Substitutions in a nanobody designed against a LytTR family protein

The target is a LytTR family DNA-binding domain-containing protein from Bacteroidota, possibly a single domain of it.

Target sequence: MSTFIYYAFTIAHLVLKDGEQIRVGLTMDELEEKLDPDDFFRVNRQHIIHVGSINSIQQYSSNKLRVVLKREPGREVVVSREKVPLFKQWLDK

Starting nanobody, numbered sequentially along the chain: DVQLVESGGGLVQAGGSLGLSCAASGTSDSYINVGWYRQAPGKQREMVATSIGRRITNYADSAKGRFTISRDNAKNTVYLQMNSLKPEDTAVYYCNYQVLLPDGRIEDYWGQGTQVTVSS

Structure prediction before any mutation:
């Protein structure tokens, strides 16, 4: 099961529960469309997260949030101001 | 303005159970995270159980299988059911609400704490 997806080095990378990474030939837009929206949320252009990957939520700036991931707590995963209301709704499903 | 009132602490023998509650006044629809933390003498405050949104639940390893966080949204109250208590669970227990304000800022609100003492 993928815990989050990130875009780097011109390709999307699926990060699995055990830390294994799989490169995929789909764009982030295509992945967002194909993934179950109840389980996955696109927080920014470069990250889609699975609901089960979330450890905590912190203030990033005056109107942005940082998601602390269980597997990679040091990764900078930021929810933009515009996505914050949608993110809250998604957490409350 | 959010105010938190904790209750349910006390003295219990090892192997026993306690239920903690935390009632919030003000708006609970703005919160992102509710949770229970504890602090034993000489130790730092540690997470025990959290509920992020309405469907993500995280537990500390020391709490898994013994403690259950739950909510009653109609009463704006969060609960911690603690079973199979051990002397190591002795601590002051705090509830925390993480509230998202209309301007996009997060504020943390903490209760005053309730003492749980587990005798052997």
């Amino acid at each position: 099961m993928s815990t989050f997806i990130y875009y780097a080095f011109t390709i999307a990378h699926l990060v699995l529960k055990d830390g294994e990474q799989i490169r995929v030939g789909l764009t982030m837009d295509e992945l967002e469309e194909k993934l179950d929206p109840d389980d996955f949320f696109r927080v920014n252009r470069q990250h889609i997260i699975h609901v089960g990957s979330i450890n905590s939520i912190q203030q990033y700036s005056s109107n942005k949030l940082r998601v602390v991931l269980k597997r990679e707590p040091g990764r900078e995963v930021v929810v933009s101001r515009e996505k914050v209301p949608l993110f809250k709704q998604w957490l409350d499903k | 303005d959010v105010q938190l009132v904790e209750s349910g602490g006390g003295l219990v023998q090892a192997g026993g159970s306690l239920g903690l509650s935390c009632a919030a006044s003000g708006t609970s629809d703005s919160y992102i995270n509710v949770g229970w933390y504890r602090q034993a003498p000489g130790k730092q405050r540690e997470m025990v159980a959290t509920s992020i949104g309405r469907r993500i639940t995280n537990y500390a390893d020391s709490a898994k299988g013994r403690f259950t966080i739950s909510r009653d949204n109609a009463k704006n109250t969060v609960y911690l059911q603690m079973n199979s208590l051990k002397p190591e669970d002795t601590a002051v227990y705090y509830c925390n609400y993480q509230v998202l304000l209309p301007d996009g800022r997060i504020e943390d609100y903490w209760g005053q704490g309730t003492q749980v003492t587990v005798s052997s």

All structures, and the effect of each substitution, are computed predictions rather than measurements.

Substituting Leu100 to Thr in CDR3 is expected to weaken the complex with the target. Leucine packs against Val84 in a target helix. Threonine instead lies against the target's Leu65 and Lys88 and hydrogen-bonds to Lys88 through its backbone, while the binder's Tyr31 loses its own backbone bond to that lysine. The shorter, more polar side chain probably gives up a useful hydrophobic contact that these new ones do not replace. The starting design remains the running best.

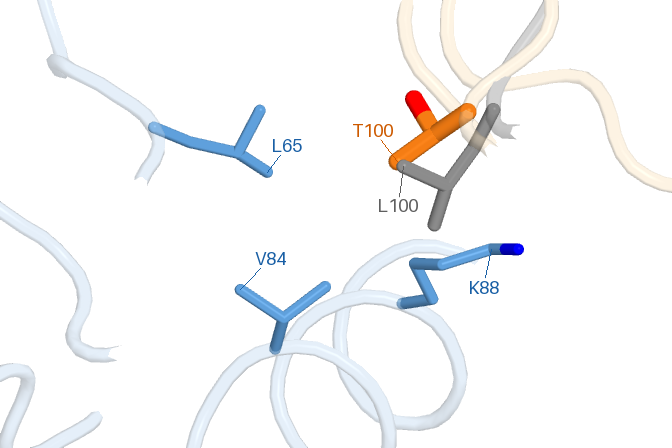
Leu100 to Thr beside the target's Leu65, Val84 and Lys88, with the old side chain gray, the new one orange and target residues blue. The close-ups each come from a single predicted structure, whose polar contacts are dashed; only those that persist from model to model count as bonds in the text.

Judged against the running best, the Arg55 to Ser variant has a far looser predicted hold on the target. This CDR2 arginine hydrogen-bonds to the backbone of the target's Asp38 and Trp90 and packs against its Val51 and Lys93, whereas serine only grazes Val51. Elsewhere, the binder's Tyr31, Ile52 and Asn58 lose contacts with the target's Lys88, Leu91 and Ile54, respectively. Arginine's reach and its ability to donate several hydrogen bonds appear to anchor the loop, and serine is too short to do the same.

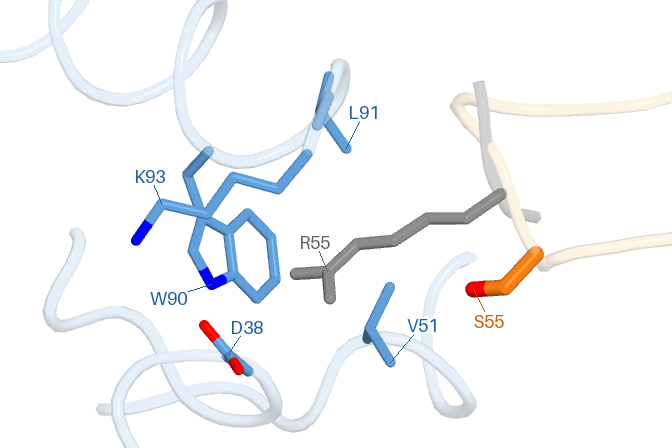
Arg55 to Ser, with the target's Asp38, Val51, Trp90, Leu91 and Lys93.

For Gly53 to Asn, also in CDR2, the computed result is a loss of binding relative to the running best. Glycine makes little contact with the target's Leu91 and Asp92. Asparagine packs against both and hydrogen-bonds to Asp92 and the Leu91 backbone. However, the binder's Ile52 comes away from Leu91, and its Tyr31 and Ile32 lose their contacts with the target's Lys88, although its Ile106 gains packing on the target's Ile57. Accommodating a side chain here may displace neighbouring residues at a cost greater than the local gain.

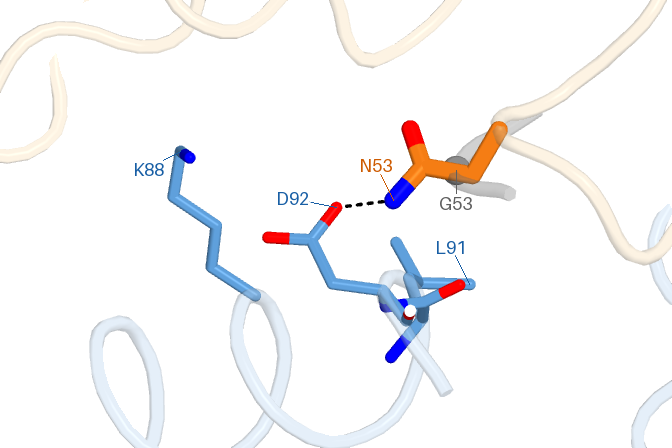
Gly53 to Asn, with the target's Lys88, Leu91 and Asp92.

In the Gln98 to Leu variant, the binder's modelled hold on the target is stronger. The CDR3 glutamine hydrogen-bonds to the backbone of the target's Ile57, whereas leucine packs across Ile57, Gln58, Gln59 and Leu65, all in target strands. The binder's Ile32 moves from the target's Lys88 to Leu65, its Asn58 gains packing on the target's Asn55, and its Ile106 forms a backbone-to-backbone hydrogen bond with the target's Ser62. The backbone bonds from the binder's Tyr31 and Gly104 are lost. Covering this partly hydrophobic strand surface seems to be worth more than the polar contacts surrendered. Leu98 is carried forward in the new running best.

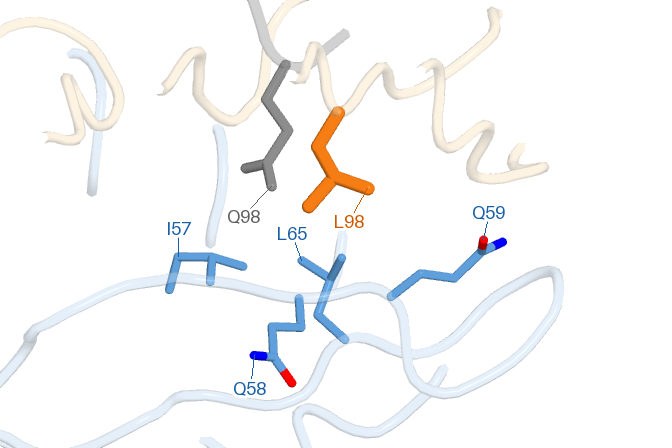
Gln98 to Leu, with the target's Ile57, Gln58, Gln59 and Leu65.

Predicted affinity is essentially flat for Ile106 to Val in CDR3. Isoleucine packs against the target's Gln59, Asn63, Lys64, Leu65 and Val84. The smaller valine no longer reaches Lys64 or Val84, but keeps the rest, along with the backbone hydrogen bonds to the target's Gln59 and Ser62. The binder's Ile32 and Asn33 gain some packing and its Arg55 loses some. The retained backbone bonds may matter more than the missing methyl group. Ile106 stays.

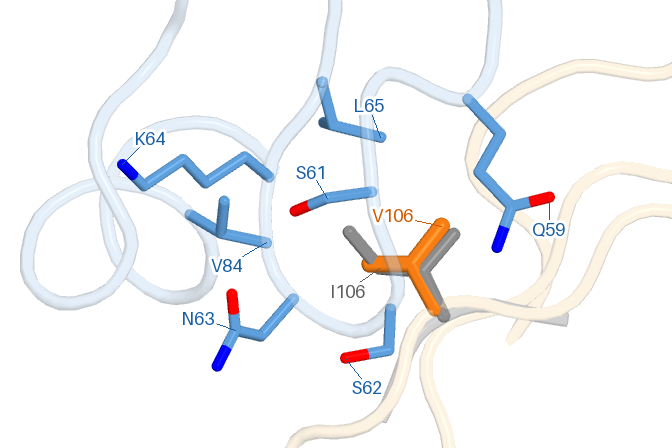
Ile106 to Val, with the target's Gln59, Ser61, Ser62, Asn63, Lys64, Leu65 and Val84.

For the Asn33 to Ser variant, we would expect binding to be stronger than that of the running best. Asparagine at this CDR1 position hydrogen-bonds to the backbone of the target's Ile57, while serine hardly meets that residue. A backbone bond from the binder's Asp29 to the target's Lys88 also disappears, so the contacts do not explain the gain. One possibility is that a smaller side chain eases crowding near Ile57. Ser33 joins Leu98 in the running best.

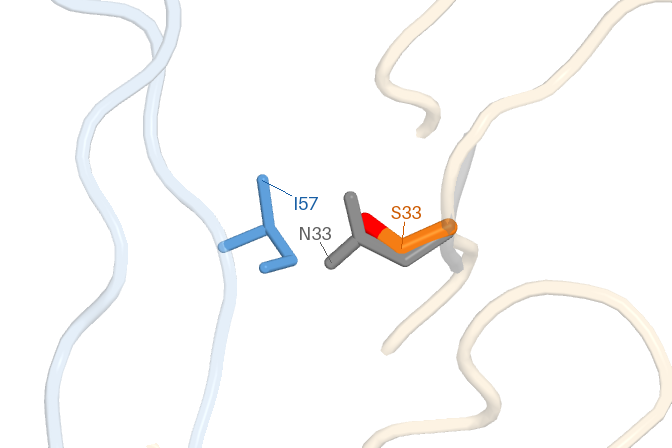
Asn33 to Ser, with the target's Ile57.

Substituting Arg54 to Lys in CDR2 is expected to leave the complex about as stable as before. Both residues form a backbone-to-backbone hydrogen bond with the target's Leu91, bond to its Asp92 through their own backbone, and pack against Asp92. These hydrogen bonds do not require the arginine side chain, which probably explains the tolerance. Arg54 is kept.

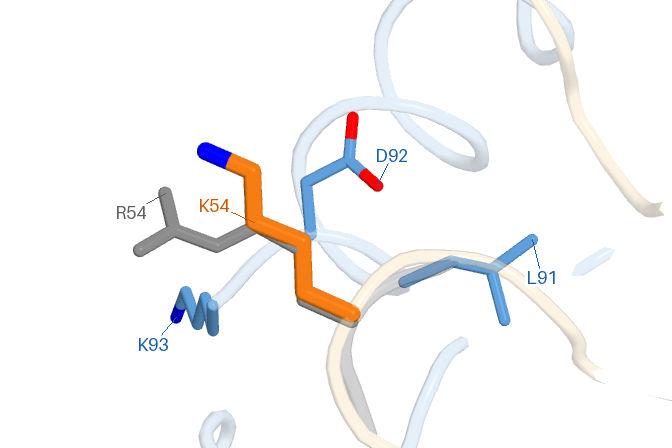
Arg54 to Lys, with the target's Leu91, Asp92 and Lys93.

Compared with the running best, the Tyr31 to Trp variant has a predicted hold that is neither firmer nor looser. In the current model, this CDR1 tyrosine only brushes the target's Lys88, and tryptophan does the same. The larger ring apparently finds no further target surface to cover, and it is not carried forward.

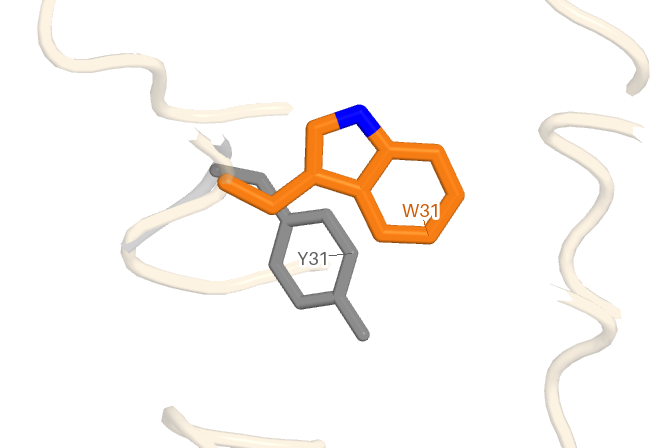
Tyr31 to Trp, with no target residue close enough to be drawn.

For Gly104 to Leu in CDR3, the computed result is binding on a level with the running best. Glycine has only glancing contact with the target's Ser62 and Asn63, whereas leucine packs against Pro85 in a target helix. The new hydrophobic contact may be too peripheral to help, or may be offset by the loss of glycine's backbone freedom. Gly104 remains.

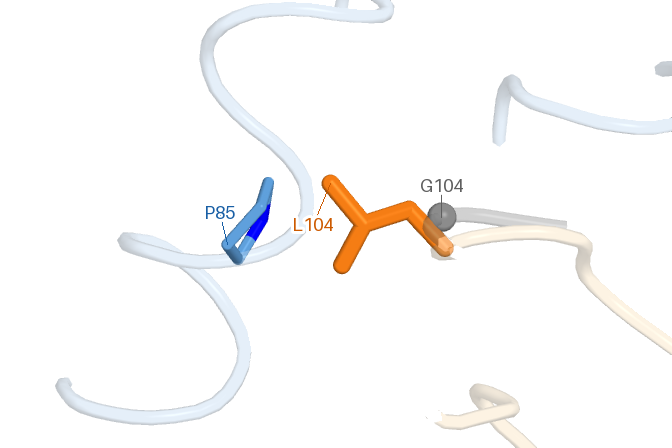
Gly104 to Leu, with the target's Pro85.

In the Ile106 to Val variant, now made with Ser33 present, the modelled hold on the target is again about the same. Valine gives up packing on the target's Lys64 and Val84 while keeping that on Gln59, Asn63 and Leu65, and the backbone bonds to its Gln59 and Ser62 persist. Agreement between the two backgrounds suggests that isoleucine's extra reach is dispensable. The running best does not change.

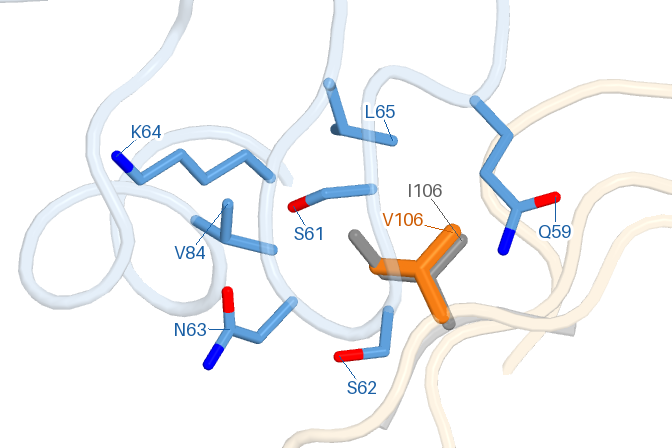
Ile106 to Val in the Ser33 background, with the target's Gln59, Ser61, Ser62, Asn63, Lys64, Leu65 and Val84.

Predicted affinity holds roughly steady for Asp108 to Ser in CDR3. Aspartate rests against the target's Gln59, which the shorter serine scarcely reaches. Neither that packing nor the negative charge seems to contribute much, as is plausible for an acidic residue with no salt bridge to the target. Asp108 is retained.

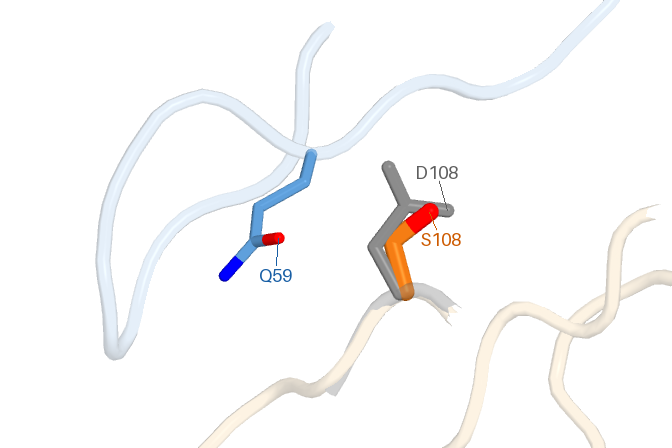
Asp108 to Ser, with the target's Gln59.

For the Ser30 to Ala variant, we would expect binding on par with that of the running best. Both side chains at this CDR1 position make only marginal contact with the target's Lys88. The serine hydroxyl has no hydrogen-bond partner on the target, so removing it presumably costs little. Ser30 stays.

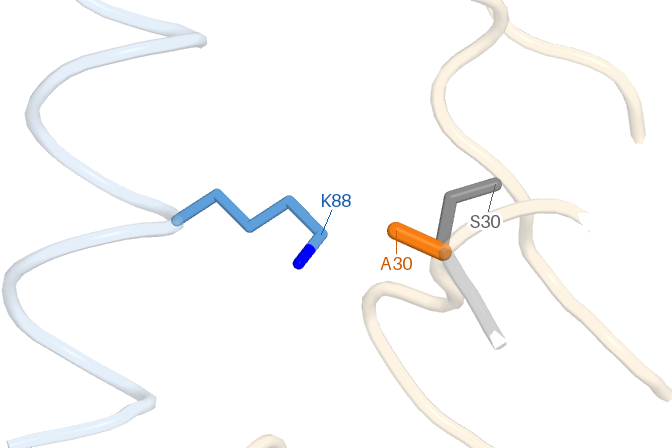
Ser30 to Ala, with the target's Lys88.

Substituting Leu98 to Arg is expected to weaken the complex. Arginine hydrogen-bonds to the backbone of the target's Ile57, as the original glutamine does, but forfeits leucine's packing on Ile57, Gln58, Gln59 and Leu65. The binder's Ile32 shifts from Leu65 to the target's Leu91, and its Thr50 and Ile52 leave the target's Ser56. The binder's Leu100 picks up Leu65 and its Gly104 regains a backbone bond to Gln59, evidently without making up the difference. A long, charged side chain seems poorly suited to this surface, and Leu98 is kept.

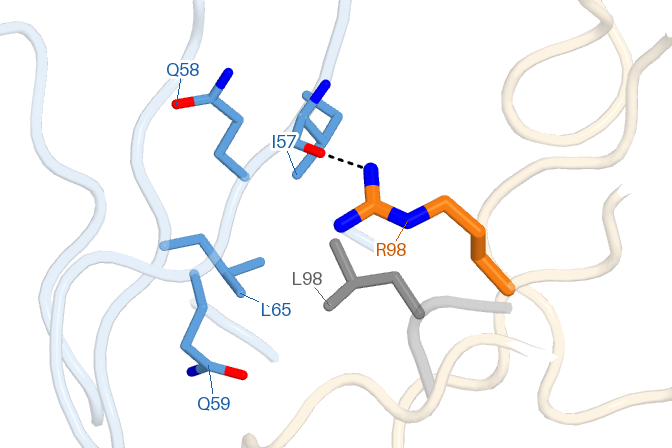
Leu98 to Arg, with the target's Ile57, Gln58, Gln59 and Leu65.

Set against the running best, the Ser30 to Asp variant has much the same predicted hold. A carboxylate could in principle pair with the target's Lys88, but aspartate, like serine and alanine, only skims it. This position probably lies too far to the edge of the interface for its chemistry to matter, and the substitution is not adopted.

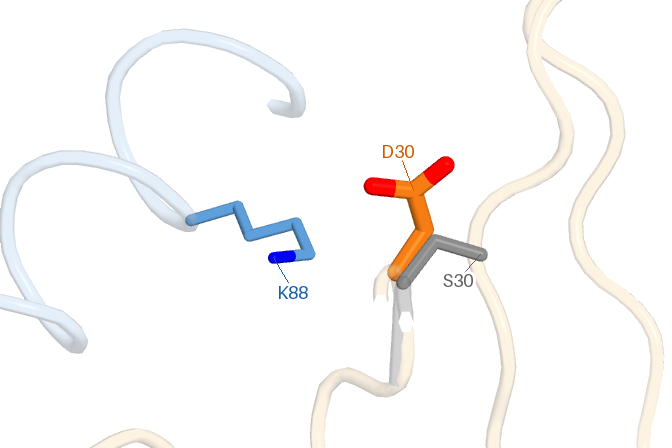
Ser30 to Asp, with the target's Lys88.

For Arg54 to His, the computed binding result is parity with the running best. Histidine preserves the backbone-to-backbone bond with the target's Leu91 and the packing on its Asp92, and now hydrogen-bonds to the Asp92 backbone. Because histidine is mostly neutral, this result and that for lysine suggest that backbone placement matters more here than a full positive charge. Arg54 remains.

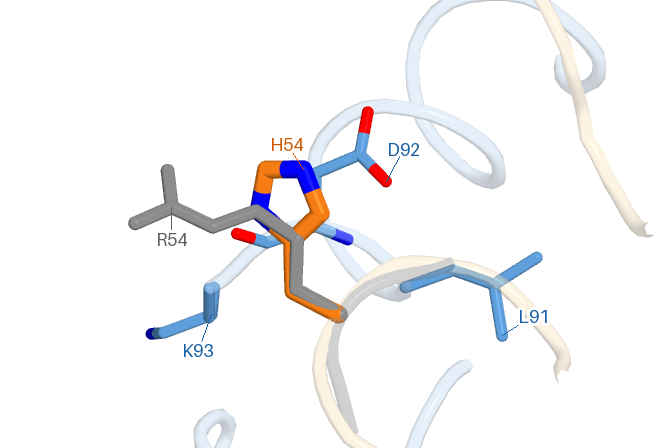
Arg54 to His, with the target's Leu91, Asp92 and Lys93.

In the Leu98 to His variant, the modelled hold on the target is weaker. Histidine makes only faint contact with the target's Ile57 and loses leucine's packing on Gln58, Gln59 and Leu65. The binder's Ile32, Leu100 and Gly104 rearrange as they do with arginine, while its Thr50 leaves the target's Ser56 and its Ile52 leaves Ile57. Glutamine, arginine and histidine all fall short of leucine, which supports the inference that this site prefers aliphatic packing to polar groups. Leu98 stays.

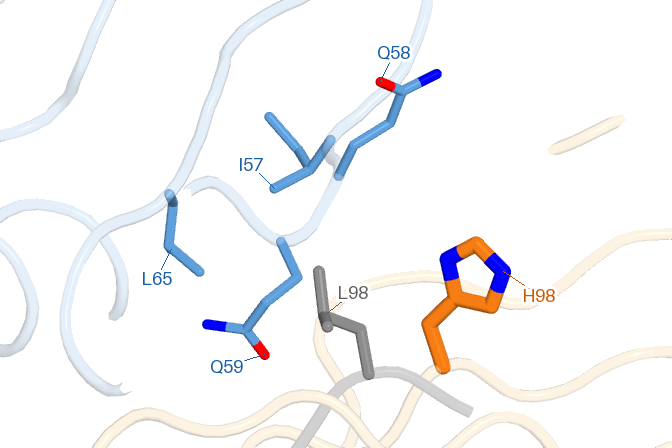
Leu98 to His, with the target's Ile57, Gln58, Gln59 and Leu65.

Predicted affinity is about unchanged for Ile106 to Thr. Threonine keeps the backbone bonds to the target's Gln59 and Ser62 but, of isoleucine's packing, retains only that on the target's Leu65. Its hydroxyl adds hydrogen bonds to Gln59 and to the backbone of the target's Ser61 and Ser62. These may compensate for the lost packing, or the backbone bonds shared with valine and isoleucine may dominate. Ile106 is kept.

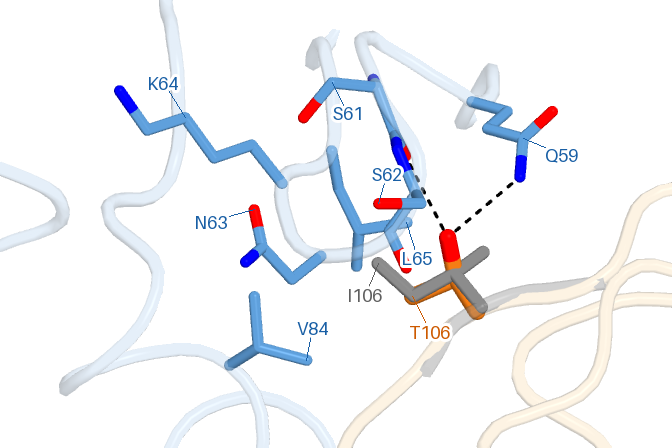
Ile106 to Thr, with the target's Gln59, Ser61, Ser62, Asn63, Lys64, Leu65 and Val84.

The best design overall carries Gln98 to Leu and Asn33 to Ser. It is predicted to bind far better than the starting nanobody, and its interface is modelled with confidence.

Final sequence: DVQLVESGGGLVQAGGSLGLSCAASGTSDSYISVGWYRQAPGKQREMVATSIGRRITNYADSAKGRFTISRDNAKNTVYLQMNSLKPEDTAVYYCNYLVLLPDGRIEDYWGQGTQVTVSS

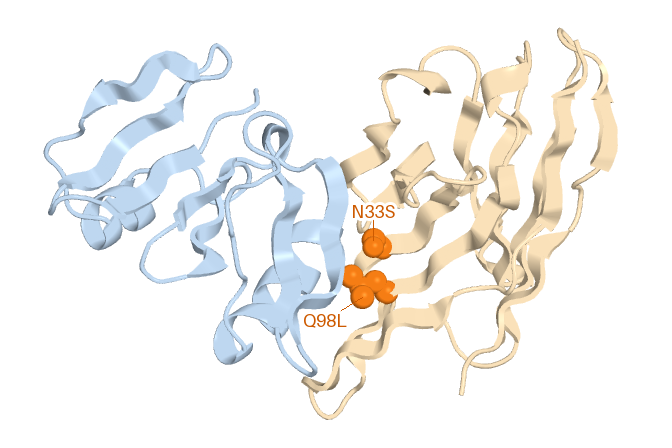
The whole final complex, with the target pale blue, the binder pale orange and the side chains that differ from the start as orange spheres.

Against this target, the predictions favor a binder that covers the strand surface around Ile57 and Leu65 with aliphatic side chains while securing the region around Trp90 and Leu91 with hydrogen bonds. On the binder, this means leucine at position 98 for the strands, leucine at 100 for the target's Val84, and arginine at 55 to reach the backbone of the target's Asp38 and Trp90. Small residues are favored at binder positions 33 and 53, namely serine and glycine. The binder's Ile32, Thr50, Ile52, Ile56 and Asn58 also support the modelled interface, although no variant tests them.

Binder positions 54 and 106 appear to contribute chiefly through their backbones, accepting arginine, lysine or histidine at the former and isoleucine, valine or threonine at the latter. Positions 30, 31, 104 and 108 are indifferent to the substitutions tried. The predictions argue against replacing Arg55 with a short side chain, putting polar residues at 98 or threonine at 100, and placing asparagine at 33 or 53, even where the residue in question makes a hydrogen bond to the target.